User: The target is an ApaG domain-containing protein, possibly a single domain of it: MVTKVTKGIKISVETKFEGSIYREHQLFQAFSYTITIENLSKDTIQLLNRFWEIRDALKLPEYVEGEGVIGKKPVIPPQQKHSYSSGCLLSSPIGSMNGYYEMLNFSTGKTFKVSIPNFKLSAPFILN

The starting design is a 64-residue minibinder: QEKRSDLRELLEALASAVKKGRDIKFEIGDEKFYLSPNFAKFLAEILEEHPDIEDFSELFKYLE

Here is the predicted structure of the unmutated complex.
Amino acid sequence: MVTKVTKGIKISVETKFEGSIYREHQLFQAFSYTITIENLSKDTIQLLNRFWEIRDALKLPEYVEGEGVIGKKPVIPPQQKHSYSSGCLLSSPIGSMNGYYEMLNFSTGKTFKVSIPNFKLSAPFILN
Amino acid sequence: QEKRSDLRELLEALASAVKKGRDIKFEIGDEKFYLSPNFAKFLAEILEEHPDIEDFSELFKYLE
Repeated sequence: MVTKVTKGIKISVETKFEGSIYREHQLFQAFSYTITIENLSKDTIQLLNRFWEIRDALKLPEYVEGEGVIGKKPVIPPQQKHSYSSGCLLSSPIGSMNGYYEMLNFSTGKTFKVSIPNFKLSAPFILN
Repeated sequence: QEKRSDLRELLEALASAVKKGRDIKFEIGDEKFYLSPNFAKFLAEILEEHPDIEDFSELFKYLE
């Protein structure tokens, strides 16, 4: 589990190897990640957009952007948290993800970026 | 039509894996899947909630 705080917003990430998929004579590794967003600030915030850099050891970095998370734009009041799980498919058994969320602060009406700490994705069969 | 048929087969295979309650192998055409039951259930729920996802690569792009 990796954790980072940006402007009073705590992002925690846990990962899990979920298995393998064979497609068109190629092996892919499937991972899940669970992100917990805890609002330690005094203001209500809303997650609007996500931005990812996905590093696969056999490929150039991929960049992803999209609205919300799992079809939602959660509103998180002070001292509350939101958790969600999702997944990622890598073509190699090793990679990483990092990025940021774009959040709206309800008190200021302005958006701000909250960093997502870099986390590694590793298939257990290559670790030993 | 053909893309939707492939996703229906995937959904059925994922649902079967969940019923068995174990890490299992299942196959759709030439594709082979070795997934934990909880993740298979999660994928099946995404596909049921999002009928606009037409193939496997779209599924994982949606998840990212």

How does it sit on the target?

Reply: All structures and outcomes here are computed, not measured. The binder's second strand runs alongside a target strand, with binder Lys32, Tyr34 and the following loop's Ser36 making backbone hydrogen bonds to target Tyr22, Ser20 and Glu18. Phenylalanines from that strand and the second and third helices cover neighboring surface, including target Ile21 and Leu89. The binder's tail reaches target Gly87 and Trp52.

User: Taking this design as the parent sequence, does predicted binding rise after Leu63Phe?

Reply: No, it is predicted to fall sharply. In the binder's tail, Leu63 rests against target Gly87 and hydrogen-bonds through its backbone to target Tyr33 and Ser86. Phenylalanine extends to target Cys88 and Leu89 but loses those bonds, and the distant pairing with target Ser20 and Tyr22 also breaks. The larger ring may shift the whole binder.

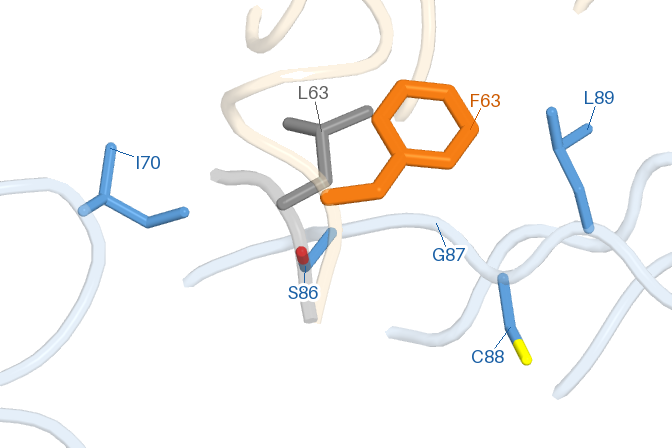
Leu63Phe near target Gly87, Cys88 and Leu89, with the old side chain gray, the new one orange and target residues blue. Here and below, any dashes link polar atoms that lie close in one sampled model; the text follows the consensus of the predictions, so the two can differ.

User: Does Ser36Leu make the binder less effective at binding the target?

Reply: Yes, far less effective in the prediction. Binder Ser36, just past the second strand, hydrogen-bonds to target Glu18 in addition to pairing with its backbone. The mutant has no reliably placed complex. Leucine lacks a hydroxyl and adds bulk, which probably suits this polar spot poorly.

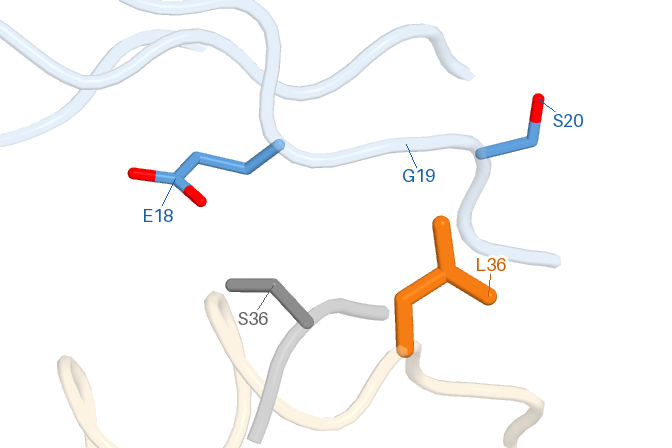
Ser36Leu beside target Glu18, Gly19 and Ser20.

User: What does Ile46Phe do to complex formation?

Reply: Complex formation is predicted to be strongly disfavored. Ile46, in the binder's second helix, has no consistent target contact, so interface contacts don't explain why the mutant finds no convincing position. A bulky ring might disturb the binder's own packing.

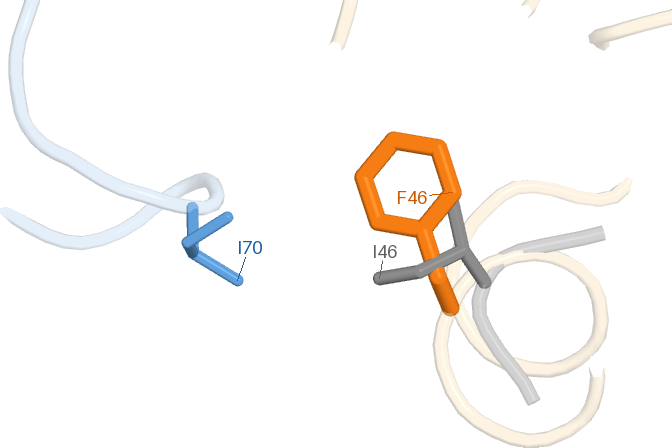
Ile46Phe near target Ile70, with the mutant overlaid on the parent's pose.

User: How does Phe39Leu change affinity for the target?

Reply: It is predicted to lower it greatly. Phe39, also in the second helix, lies against target Glu18 and Ser32. With leucine, the binder's placement becomes uncertain. Both side chains are hydrophobic, so the ring's size and flat face seem to matter.

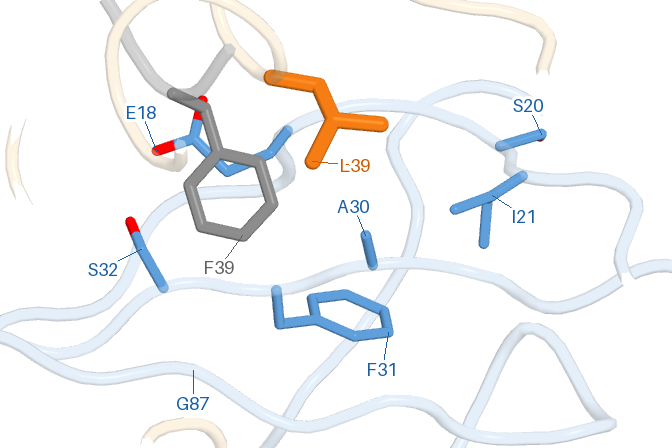
Phe39Leu among target Glu18, Ala30 and Ser32.

User: What is the expected binding outcome of Tyr34Ser + Lys61Leu?

Reply: Much weaker binding is expected, with no dependable bound arrangement. Binder Tyr34 pairs with the backbone of target Ser20, while Lys61, in the third helix, makes no lasting contact. Serine could form the same backbone bond but favors strands less than tyrosine does. Either change, or both, could be responsible.

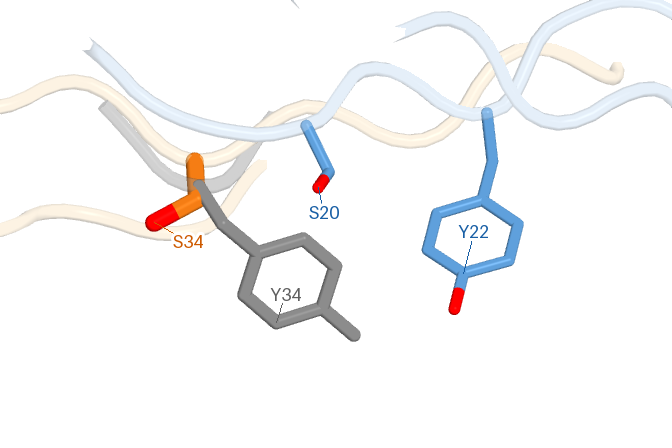
Tyr34Ser near target Ser20 and Tyr22, with the mutant overlaid on the parent's pose.

User: Does binding rise after Phe42Gln?

Reply: No, predicted binding drops steeply. Phe42, in the binder's second helix, sits against target Ser86, and the mutant no longer settles clearly on the target. A flexible, polar glutamine probably cannot replace the ring's broad surface, even beside a serine.

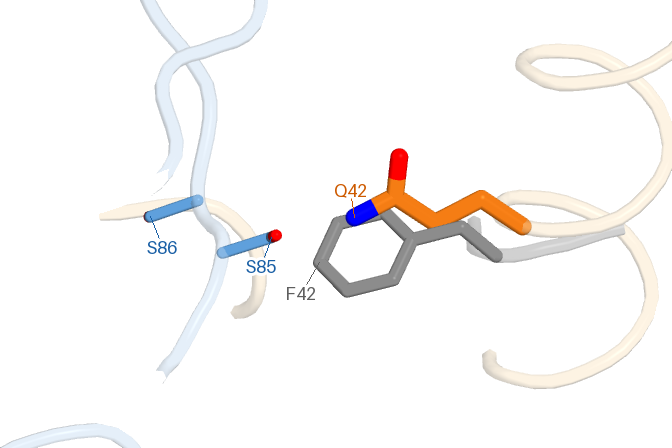
Phe42Gln next to target Ser85 and Ser86.

User: Does Ser57Asp leave the binder less effective?

Reply: No, it is predicted to be more effective. Ser57, in the third helix, has no regular partner on the target, whereas aspartate forms a salt bridge with target Arg23. That charge pairing appears to outweigh the lost contact between binder Phe60 and target Ile21. This mutant becomes the parent sequence.

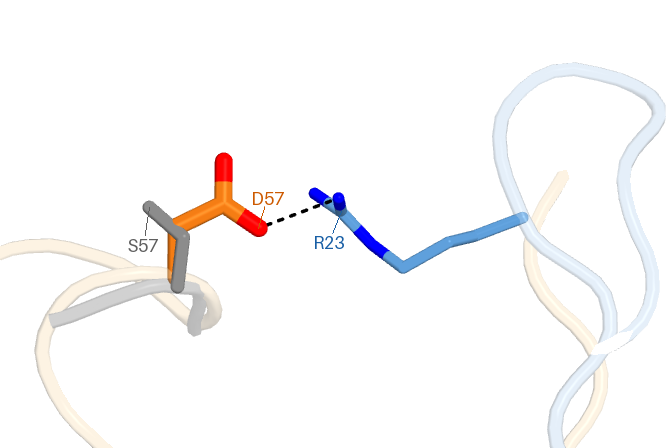
Ser57Asp beside target Arg23.

User: What is predicted for complex formation with Phe33Leu + Phe56Asp?

Reply: It is predicted to be heavily disfavored. In the binder's second strand, leucine keeps Phe33's contact with target Ile21. In the third helix, Phe56 covers target Ile21, Arg23 and Leu89, but aspartate keeps only Arg23, adding a salt bridge to it. That bridge plausibly cannot repay the lost hydrophobic cover, though the two changes cannot be judged separately.

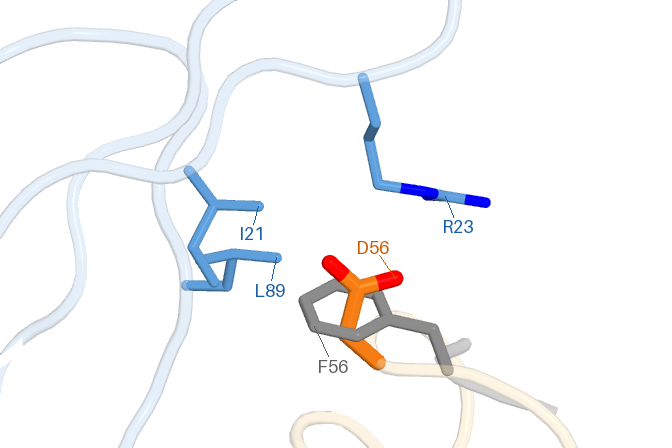
Phe56Asp near target Ile21, Arg23 and Leu89.

User: How does Phe56Tyr + Leu63Phe affect affinity?

Reply: Predicted affinity falls a long way, and no trustworthy complex emerges. Tyrosine adds a hydroxyl to the binder ring facing target Ile21, Arg23 and Leu89, while phenylalanine enlarges the tail residue at target Gly87. Leu63Phe alone is already damaging in the starting design, so this mutant says little about tyrosine.

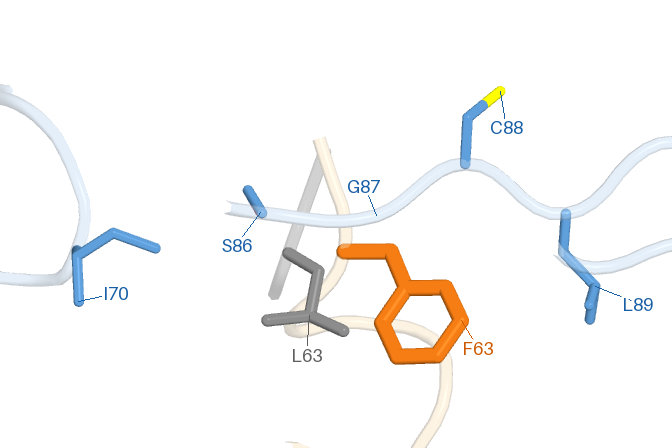
Leu63Phe near target Ser86, Gly87, Cys88 and Leu89.

User: What binding outcome is expected from Glu64Ile?

Reply: Binding is expected to stay about the same. The binder's last residue touches target Ile54 and Val64, with backbone hydrogen bonds to target Arg50 and Trp52. Isoleucine keeps these, removes a negative charge near target Glu62, packs against Trp52 and adds a backbone bond to target Tyr33. However, binder Leu35 and Leu63 lose touch with target Gly19 and Gly87, respectively, perhaps cancelling the gains. The parent sequence keeps glutamate.

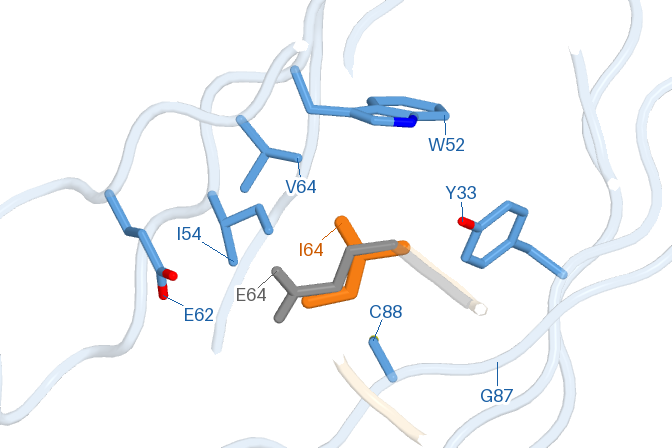
Glu64Ile among target Tyr33, Trp52, Ile54, Glu62 and Val64.

User: Does binding rise after Phe60Tyr?

Reply: No, it stays roughly flat in the prediction. In the parent sequence, this third-helix ring lies on target Gly87, Cys88 and Leu89. Tyrosine keeps Leu89 and trades the others for target Ile21 and Arg23, while contacts elsewhere are both gained and lost. The site seems to accommodate either ring, and phenylalanine stays.

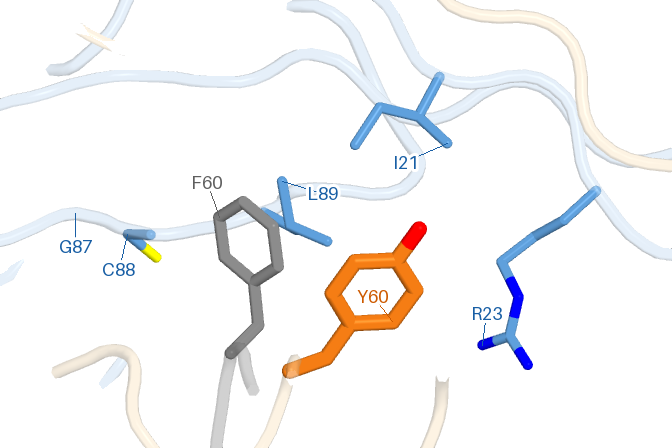
Phe60Tyr near target Ile21, Arg23, Gly87, Cys88 and Leu89.

User: Does Phe39Arg make the binder less effective?

Reply: Yes, predicted binding is much poorer. Arginine could in principle pair with target Glu18, which binder Phe39 touches along with target Ser32, yet the mutant has no well-defined placement. As with leucine, losing the ring is the likely problem.

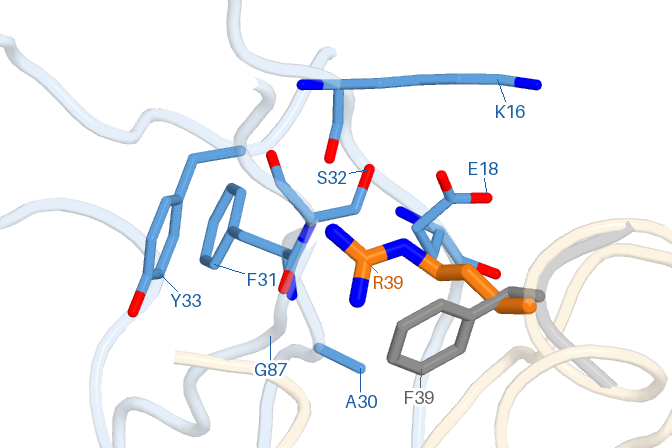
Phe39Arg near target Glu18, Ala30 and Ser32, with the mutant overlaid on the parent's pose.

User: How does complex formation fare with Lys32Glu?

Reply: It is predicted to be disfavored. Both residues, at this position in the binder's second strand, lie against target Tyr22 and pair with its backbone, so the contacts don't explain the decline. Lysine's positive charge or longer chain may suit the aromatic ring better.

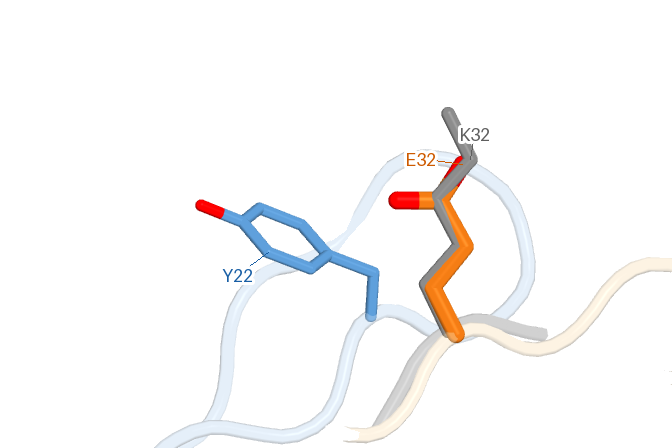
Lys32Glu beside target Tyr22.

User: How does Phe39Lys change affinity?

Reply: It is predicted to reduce it severely. A flexible, positive chain replaces the binder ring against target Glu18 and Ser32, and the bound arrangement is again uncertain. Leucine, arginine and lysine together suggest that neither hydrophobicity nor opposite charge substitutes for the aromatic shape.

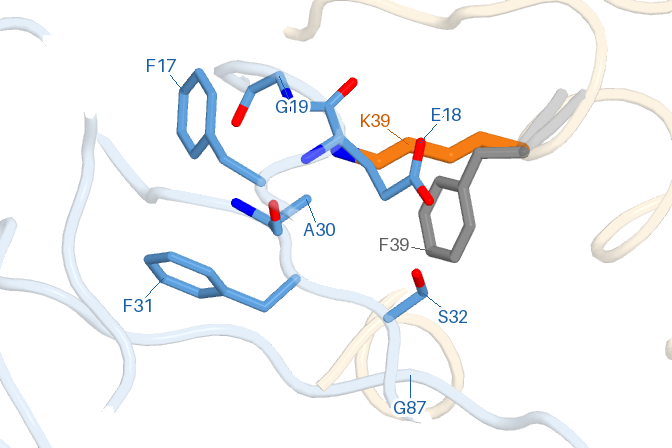
Phe39Lys near target Glu18, Ala30 and Ser32, with the mutant overlaid on the parent's pose.

User: What is the expected outcome of Glu31Val + Lys61Glu?

Reply: Improved binding is expected. In the binder's second strand, valine gives up Glu31's salt bridge with target Arg23 but still leans against that residue. Binder position 61 stays clear of the target. Binder Phe60 regains target Ile21, Ser36 fits against target Glu18, and Phe39 moves from target Ser32 to Ala30, while Leu35 and Phe42 lose target Gly19 and Ser85, respectively.

Valine favors strands, and binder Asp57 may make the old bridge dispensable, but neither change can be credited alone. Both enter the parent sequence.

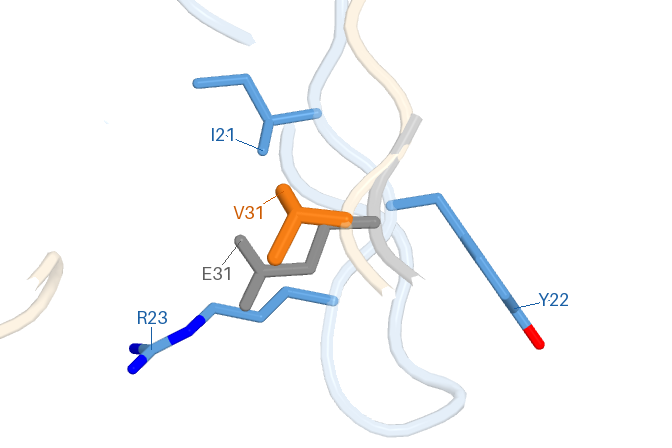
Glu31Val near target Ile21, Tyr22 and Arg23.

User: Does binding rise after Val31Asn + Phe42Ala?

Reply: No, a large fall is predicted. Asparagine still touches target Arg23, though it suits a strand less than valine. Alanine loses binder Phe42's contact with target Ser86. Removing that ring would fit the Phe42Gln result, but asparagine may contribute too.

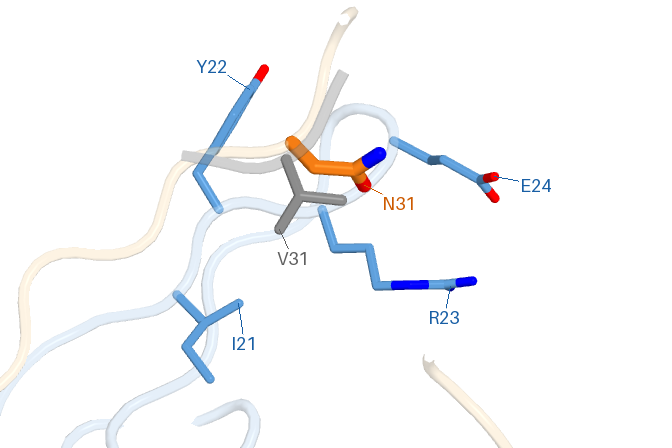
Val31Asn near target Ile21, Tyr22, Arg23 and Glu24.

User: Which design comes out best overall?

Reply: It carries Glu31Val + Ser57Asp + Lys61Glu: QEKRSDLRELLEALASAVKKGRDIKFEIGDVKFYLSPNFAKFLAEILEEHPDIEDFDELFEYLE

Its interface is confidently modelled, and it is predicted to bind far better than the starting design.

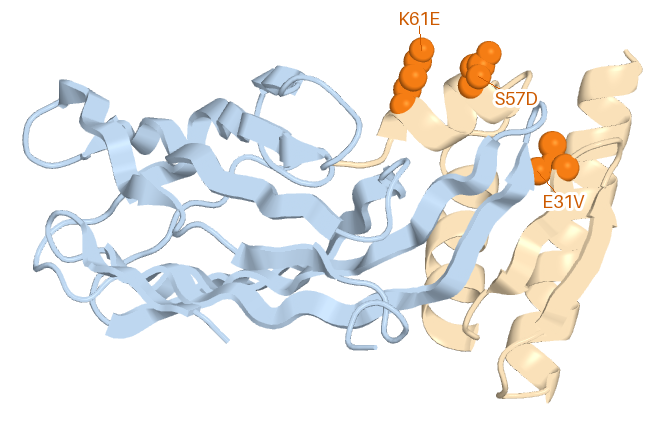
The whole final complex, with the target pale blue, the binder pale orange and the side chains that differ from the start as orange spheres.

User: What does this target want from a binder?

Reply: The predictions favor backbone pairing with target Glu18, Ser20 and Tyr22, supported by small, polar Ser36 and by lysine rather than glutamate at binder position 32. They favor phenylalanine at binder positions 39 and 42, against target Glu18 and Ala30 and against Ser86, respectively. Target Ile21 and Leu89 appear to want hydrophobic cover, supplied by binder Phe33, Leu63 and either phenylalanine or tyrosine at 60.

Target Arg23 is best served by aspartate at binder position 57, with Val31 alongside, a change only seen together with Glu61. Binder position 64 holds on largely through its backbone and accepts glutamate or isoleucine.

The predictions argue against replacing binder Phe39 or Phe42 with non-aromatic side chains and against extra bulk at 36, 46 or 63. Binder Phe33, Tyr34 and Phe56 are safest kept, although the evidence for them comes only from paired changes.